# Designing a minibinder against a Curtobacterium DUF4352 protein

The target was a DUF4352 domain-containing protein from an unclassified Curtobacterium, and the sequence used may be a single domain of it. The site combined a short helical turn, strands and loops, and presented both aromatic and charged side chains.

Target sequence: MAVGLLAGCSTSPATGDSNGTISDNTPSASATSTPSQAAAENPKFGQAFTFKSGLKVTISAPEAYTPSTYASGAAANNIKFNVTIENGSDEAVTPVIFQYTATAGGQAGNEIFDTEQKVGAYDGPNSVAPGASASYVIGYGFAGSADGVTVTFDPSDFVSKPATFTA

Starting binder, 74 residues: DYEKEYKKFEIIFRRAIKFIKAMKGGNDDRARRNFREFRKIVVDFFRKQLRRMKRKGYSPRFIKAFEKFIKMLQ

In silico complex, binder last:
Amino acid sequence: MAVGLLAGCSTSPATGDSNGTISDNTPSASATSTPSQAAAENPKFGQAFTFKSGLKVTISAPEAYTPSTYASGAAANNIKFNVTIENGSDEAVTPVIFQYTATAGGQAGNEIFDTEQKVGAYDGPNSVAPGASASYVIGYGFAGSADGVTVTFDPSDFVSKPATFTA
Amino acid sequence: DYEKEYKKFEIIFRRAIKFIKAMKGGNDDRARRNFREFRKIVVDFFRKQLRRMKRKGYSPRFIKAFEKFIKMLQ
Repeated sequence: MAVGLLAGCSTSPATGDSNGTISDNTPSASATSTPSQAAAENPKFGQAFTFKSGLKVTISAPEAYTPSTYASGAAANNIKFNVTIENGSDEAVTPVIFQYTATAGGQAGNEIFDTEQKVGAYDGPNSVAPGASASYVIGYGFAGSADGVTVTFDPSDFVSKPATFTA
Repeated sequence: DYEKEYKKFEIIFRRAIKFIKAMKGGNDDRARRNFREFRKIVVDFFRKQLRRMKRKGYSPRFIKAFEKFIKMLQ
């Protein structure tokens, strides 16, 4: 897990500059990007991150919620995120294969599976075709405060560096 | 390289198992439909990766381990 981050991140010169598809996280492209910083910065919640494949991902700001009685992964502090996928790649993607890590206060949250309230990638579409878009909800339970939570998104395509969304 | 990819596939596999457990806990029609479609789509994803690895000449030992993942999902 951590080894992939070290090897991929530090040695890739193409991050942000190879084919003009990346140079920053122009997730505010429709609203004219104000971030003058290069693509080295993490996207903020609400911003879109476009991978070199053409896959575009937006994760909303965390929202507190109360899990259903039979949900798994609930803890003392439970939050959810809207995830929007705009598949600009030439292949279908499968949201249930994407990997997410939510971390707050140095602790990883428990992934919530709450079918009753449709929290969990399995309640989203099984496939997002090339050119299509989809939205779904993911959730995480924390024993402690969820303040300052970050979400790392990995499209599981074995070539992309994961993107970390922050406040 | 092979070790990092293997670990990533293990993570995907373990999360697929968590998803399966959550579907059984849900026990509704959407859960059953998603379970059937989940297996098909995940297996197709792994088969696509298997073809890529064979084209790139990954070691037979790694290919065999990857085929085992696919069989466990079927």

Every structure and binding effect described here was predicted by computation, and none was measured. Substitutions were all in the binder, whose two main helices were joined by a loop, and each mutant was made from and compared with the best design so far.

## Helix 2 and the surface around target Val96

The starting design could not be placed reliably on the target. The first mutant, with methionine in place of Phe9, tryptophan in place of Arg30 and leucine in place of Phe45, was predicted to be damaging. Its position was just as uncertain, so no contacts could explain the result.

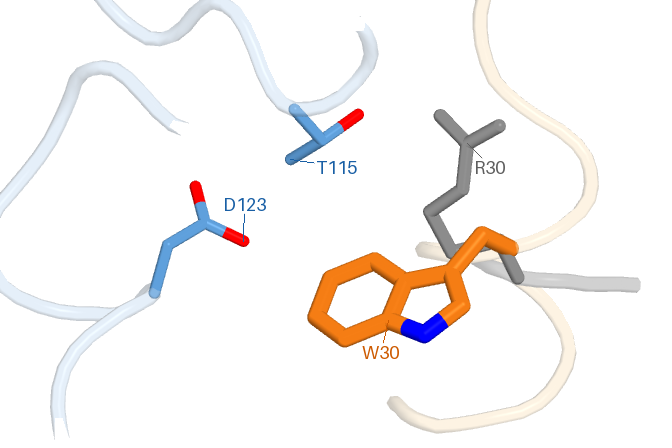
Tryptophan in place of Arg30 near target Thr115 and Asp123, with the old binder overlaid on the new pose (old side chain gray, new one orange, target residues blue). Dashes in these pictures mark polar contacts in a single prediction; only those that persist from model to model count as bonds in the text.

Serine in place of Glu5, together with tyrosine in place of Phe38, was predicted to be tolerated, with little change either way. Ser5, in helix 1, grazed target Phe158, while Tyr38, in helix 2, rested on target Val96. These contacts brought no clear benefit, and the starting design was retained.

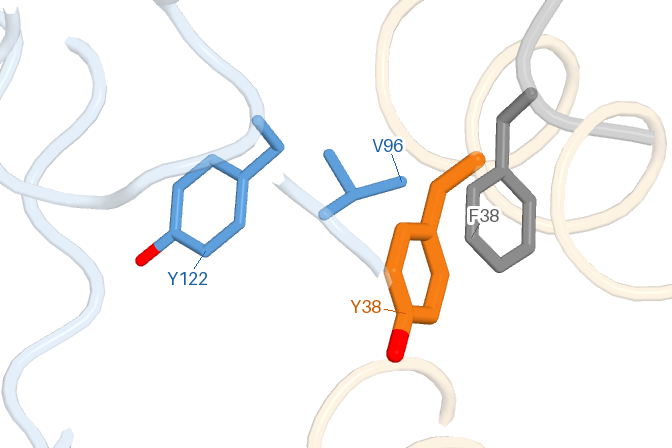
Tyrosine in place of Phe38, with target Val96 and Tyr122.

Glutamate in place of Asn34 was predicted to be damaging. It put a longer, negatively charged side chain on helix 2, but with no dependable binding arrangement before or after, the cause remained unclear.

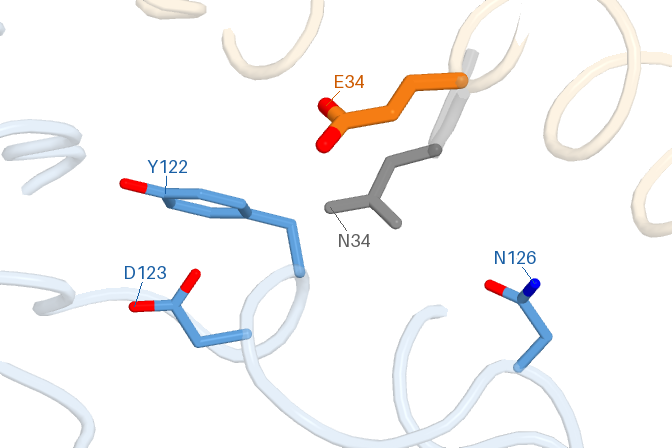
Glutamate in place of Asn34, with target Tyr122, Asp123 and Asn126.

Valine in place of Phe38 was predicted to be advantageous and gave the new best design so far. The binder now took up a defined position, with Val38 against the ring of target Tyr122. A compact hydrophobic group may have let helix 2 settle more easily than either phenylalanine or tyrosine did.

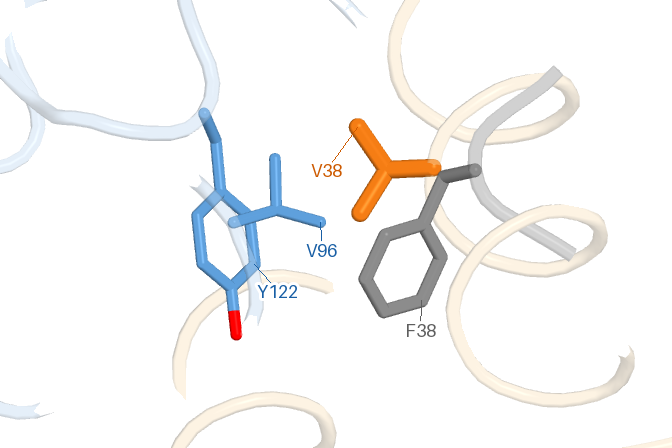
Valine in place of Phe38, with target Val96 and Tyr122.

## The faces of the two helices

Isoleucine in place of Ala16, in helix 1, was predicted to be tolerated. A backbone hydrogen bond with target Tyr122 gave way to side-chain packing on the same residue. Elsewhere, binder Ala22 and Ile41 gained packing on target Phe113 and Thr94, respectively, while binder Ile11 left target Gln99 and binder Asn34 lost its hydrogen bond to target Asp123. Gains and losses apparently balanced, and alanine stayed.

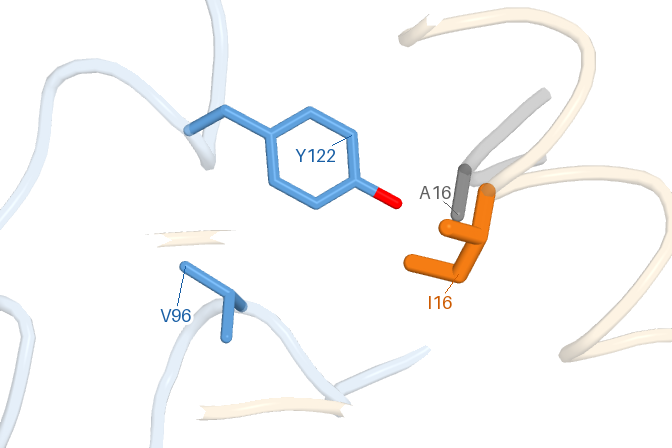
Isoleucine in place of Ala16, with target Val96 and Tyr122.

The next mutant had valine in place of Ala22, phenylalanine in place of Ile41 and asparagine in place of Lys48, a combination predicted to be severely damaging. Ala22 had brushed target Ser72 and Phe113, Ile41 had lain against target Val96 and Asn126, and Lys48 had formed a salt bridge with target Glu91. The mutant had no reliable placement. Added bulk at two contacts and the loss of a charge pair could each have contributed.

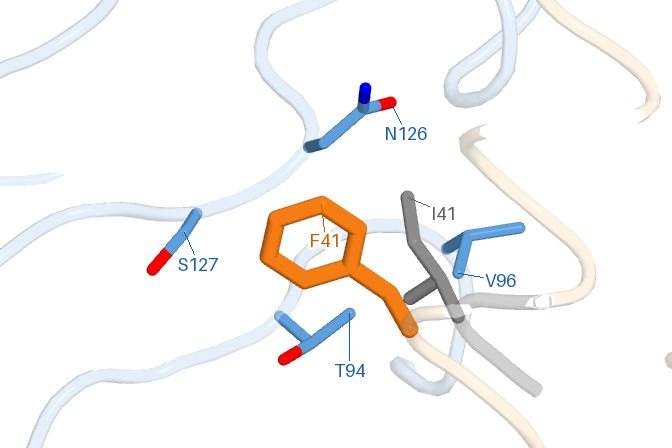
Phenylalanine in place of Ile41, with target Thr94, Val96, Asn126 and Ser127.

Leucine in place of both Glu5 and Phe9, with proline in place of Arg15, was also predicted to be severely damaging. Glu5 and Phe9 had leaned on target Phe158. Arg15 had hydrogen-bonded to the backbone of target Val96 and Phe98, packed against target Glu111 and Tyr122, and formed a salt bridge with that glutamate. Proline cannot supply those polar bonds and tends to break helices, making it a plausible but unproven cause of the binder losing its defined position.

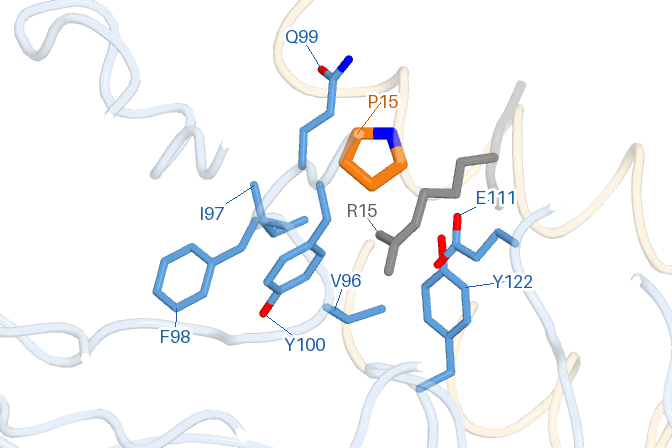
Proline in place of Arg15, with target Val96, Ile97, Phe98, Gln99, Tyr100, Glu111 and Tyr122.

Severe damage was likewise predicted for valine in place of Ile12, leucine in place of Met23 and glutamine in place of Phe45. Ile12 had covered target Ile97 and Gln99, Phe45 had also met Ile97, and Met23 had just reached target Phe113 and Thr115. The mutant could not be positioned with confidence, perhaps because shortening one partner of Ile97 and making the other polar weakened a shared hydrophobic patch.

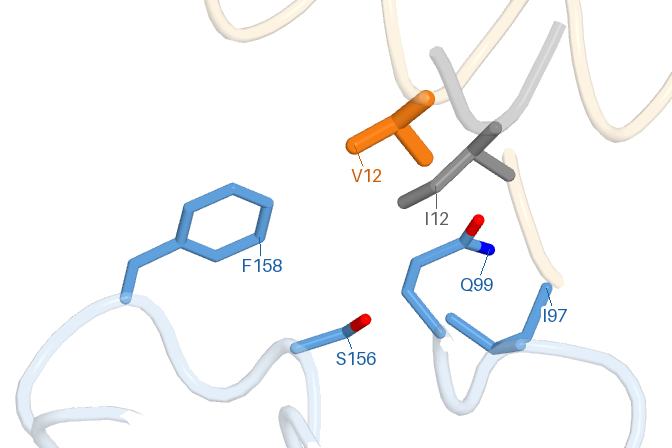
Valine in place of Ile12, overlaid on the earlier design's pose, with target Ile97, Gln99, Ser156 and Phe158.

## The connecting loop and its flanking helices

On its own, isoleucine in place of Asp28 was predicted to be severely damaging. This loop residue had made no lasting contact with the target, so contacts did not explain why the binding arrangement became uncertain. Aspartate often stabilizes turns and the starts of helices, a role that isoleucine would fill poorly.

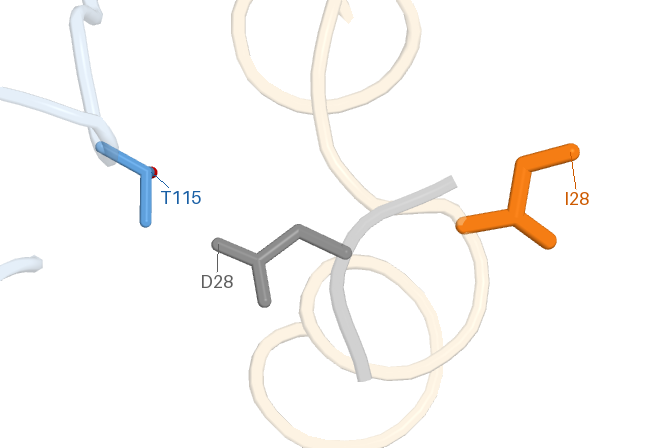
Isoleucine in place of Asp28, overlaid on the earlier design's pose, with target Thr115.

Isoleucine in place of Glu5, combined with alanine in place of both Ile11 and Met53, was predicted to be highly advantageous, and this mutant became the best design so far. The substituted residues themselves touched little: positions 5 and 11 went from packing on target Phe158 and Gln99, respectively, to grazing them, and position 53 in helix 2 still had no steady partner.

The binder shifted, however, bringing its Ile12 onto target Phe158, its Arg15 onto target Gln99 and its Phe19 onto target Val96. Binder Arg15 lost its packing on target Tyr122, binder Ala16 its backbone hydrogen bond with that tyrosine, and binder Asn34 its bond to target Asp123. The benefit probably came from this reseating of helix 1, although no single substitution could be credited.

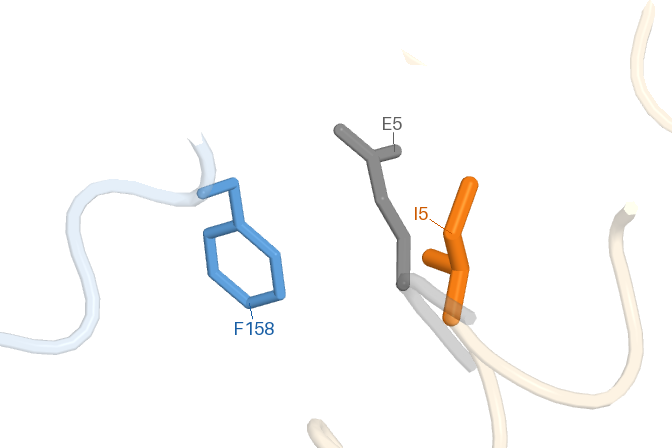
Isoleucine in place of Glu5, with target Phe158.

A mutant with valine in place of Arg30, leucine in place of Ile41 and glutamate in place of Lys56 was predicted to be severely damaging. Arg30 had hydrogen-bonded to the backbone of target Tyr122, Ile41 had packed against target Thr94 and Asn126, and Lys56 had made no stable contact. Valine's side chain cannot make that bond and leucine branches differently from isoleucine, either of which might explain why no dependable placement remained.

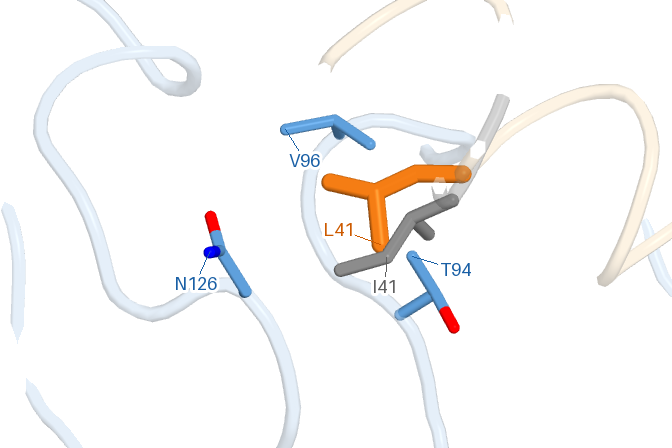
Leucine in place of Ile41, with target Thr94, Val96 and Asn126.

The prediction for aspartate in place of Tyr2 with phenylalanine in place of Asp28 was again severely damaging. Position 2 had no steady partner in either form. Asp28, however, had by now been resting on target Thr115 and forming a salt bridge with target Lys118, and Phe28 did neither. The binder moved, regaining its older contacts with target Tyr122 and Asp123 but pulling Ile12 off target Phe158 and Phe19 off target Val96 and Ala121.

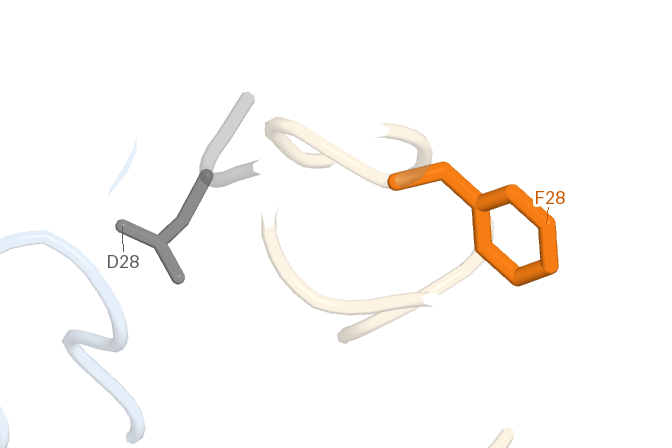
Phenylalanine in place of Asp28, with the old binder overlaid on the new pose and no target residue near enough to draw.

Phenylalanine in place of Asp28, this time with leucine in place of Asp29 and glutamate in place of Lys56, was predicted to be severely damaging too. Of the three original residues, only Asp28 had held on to the target, through Thr115 and Lys118. The mutant lacked a reliable position, consistent with the loop needing aspartate for its shape, its charge or both.

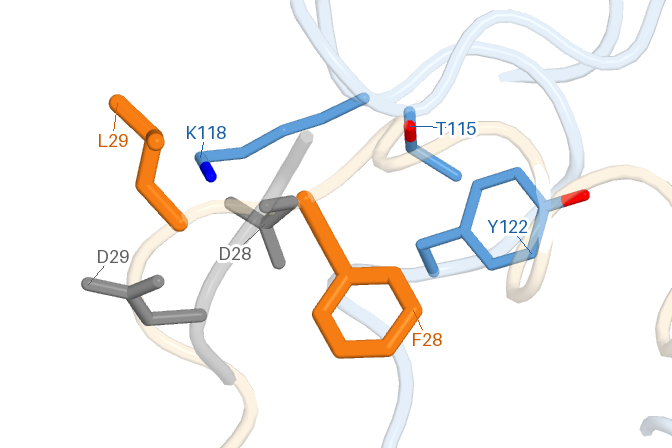
Phenylalanine in place of Asp28 and leucine in place of Asp29, overlaid on the earlier design's pose, with target Thr115, Lys118 and Tyr122.

## Around target Phe113 and Tyr122

Glutamine in place of Arg15, tyrosine in place of Phe19 and glutamate in place of Arg30 were together predicted to be severely damaging. Gln15 hydrogen-bonded to target Glu111 and touched target Phe113, but lacked arginine's salt bridge, its bond to the backbone of target Val96 and its packing on target Gln99 and Tyr100. Tyr19 kept target Phe113 and Tyr122 and added Thr115, but gave up Val96 and Ala121. Glu30 lost the bond to the backbone of target Tyr122.

As the binder shifted, its Phe9 and Ile12 left target Phe158. New contacts from binder Ile5, Lys8 and Ala16 apparently could not compensate.

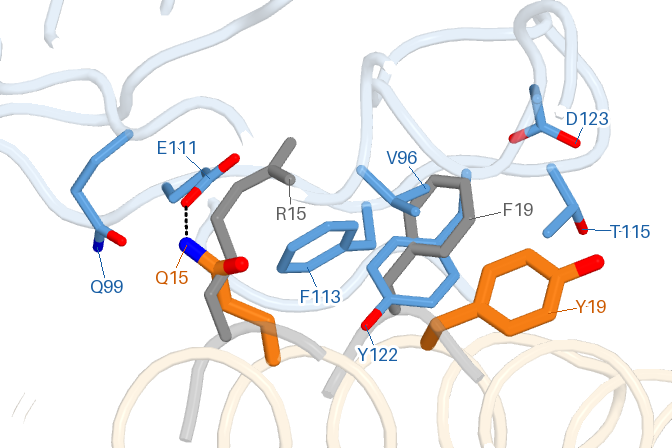
Glutamine in place of Arg15 and tyrosine in place of Phe19, with target Val96, Gln99, Glu111, Phe113, Thr115, Tyr122 and Asp123.

Leucine in place of Lys8, histidine in place of Phe19 and aspartate in place of Asn34 made another mutant for which severe damage was predicted. Leu8 packed on target Gln99, Ser156 and Phe158 but could not keep lysine's salt bridge to target Asp154. His19 retained target Phe113 and Tyr122 while losing Val96 and Ala121, and Asp34 lacked asparagine's hydrogen bond to target Asn126. Binder Phe9 and Ile12 again slid off target Phe158. Like tyrosine, the more polar histidine may have suited the hydrophobic surroundings of position 19 less well than phenylalanine.

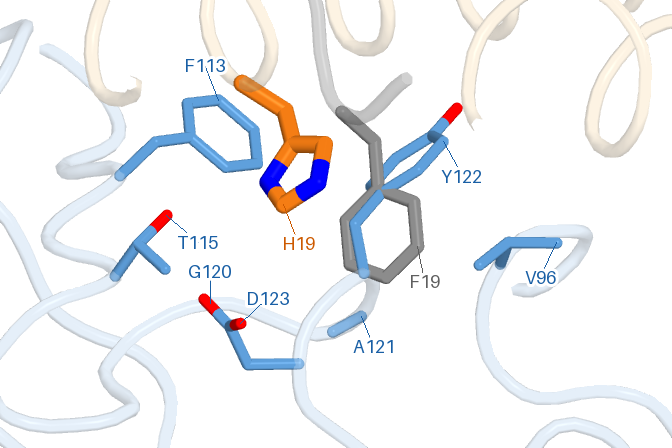
Histidine in place of Phe19, with target Val96, Phe113, Thr115, Gly120, Ala121, Tyr122 and Asp123.

Leucine in place of Asp29 with glutamate in place of Lys56 was predicted to be advantageous, and both were carried forward. Neither helix 2 position engaged the target steadily before or after, so the effect was presumably indirect. Binder Arg15 gained packing on target Phe113 and binder Phe19 a backbone hydrogen bond with target Tyr122, while binder Asn34 and Ile41 lost contacts with target Asn126 and Thr94, respectively. The same pair had been part of a damaging mutant that differed only by Phe28, which singled out that substitution as the cause there.

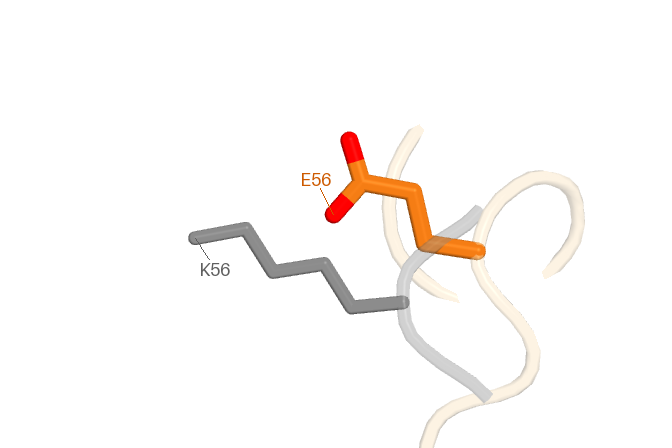
Glutamate in place of Lys56, with no target residue near enough to draw.

Arginine in place of Glu3 with valine in place of Ala22 was predicted to be severely damaging. Position 3 remained without a steady partner, while position 22 exchanged target Phe113 for target Ser72. Binder Arg15 picked up target Tyr122 and the backbone of Phe98 but left Gln99, and binder Ile12 lost target Ser156 and Phe158. The larger valine may have nudged helix 1 out of place, though it was never tested alone.

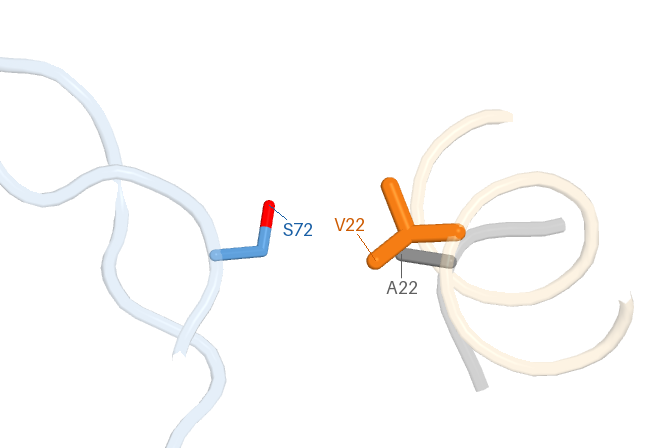
Valine in place of Ala22 beside target Ser72, with the old binder overlaid on the new pose.

## The whole interface

The best design overall carried isoleucine in place of Glu5, alanine in place of Ile11 and Met53, leucine in place of Asp29, valine in place of Phe38 and glutamate in place of Lys56. It was predicted to be far better than the start, with a confidently modelled interface.

Final sequence: DYEKIYKKFEAIFRRAIKFIKAMKGGNDLRARRNFREVRKIVVDFFRKQLRRAKREGYSPRFIKAFEKFIKMLQ

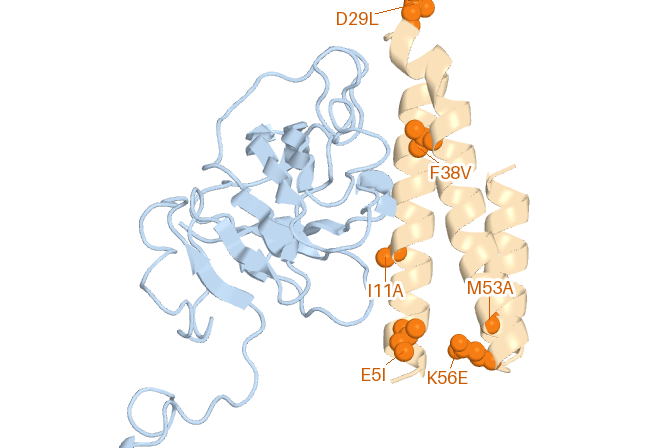
The final complex, with the target in pale blue, the binder in pale orange and side chains that differ from the start as orange spheres.

The predictions favored a hydrophobic stripe along binder helix 1. Ile5, Phe9 and Ile12 gathered on target Phe158, with Ile12 also reaching target Ile97, Gln99 and Ser156. Phe19 lay against target Val96, Phe113, Ala121 and Tyr122, and the small Ala22 met target Phe113. Helix 2 contributed the compact Val38 and Val42 on target Val96, Ile41 on target Asn126 and Phe45 on target Ile97.

Around this packing, the models favored complementary charges: binder Lys8 for target Asp154, binder Arg15 for target Glu111 and binder Asp28 for target Lys118. Arg15 also hydrogen-bonded to the backbone of target Val96.

The clearest predicted preferences were for valine over an aromatic ring at binder position 38 and against a bulky hydrophobic residue at 28. With less certainty, because these substitutions came in groups, the predictions also favored keeping Lys8, Arg15, Arg30 and Ile41, and avoiding a polar ring at 19, extra bulk at 22 and changes that drew Ile12 away from target Phe158.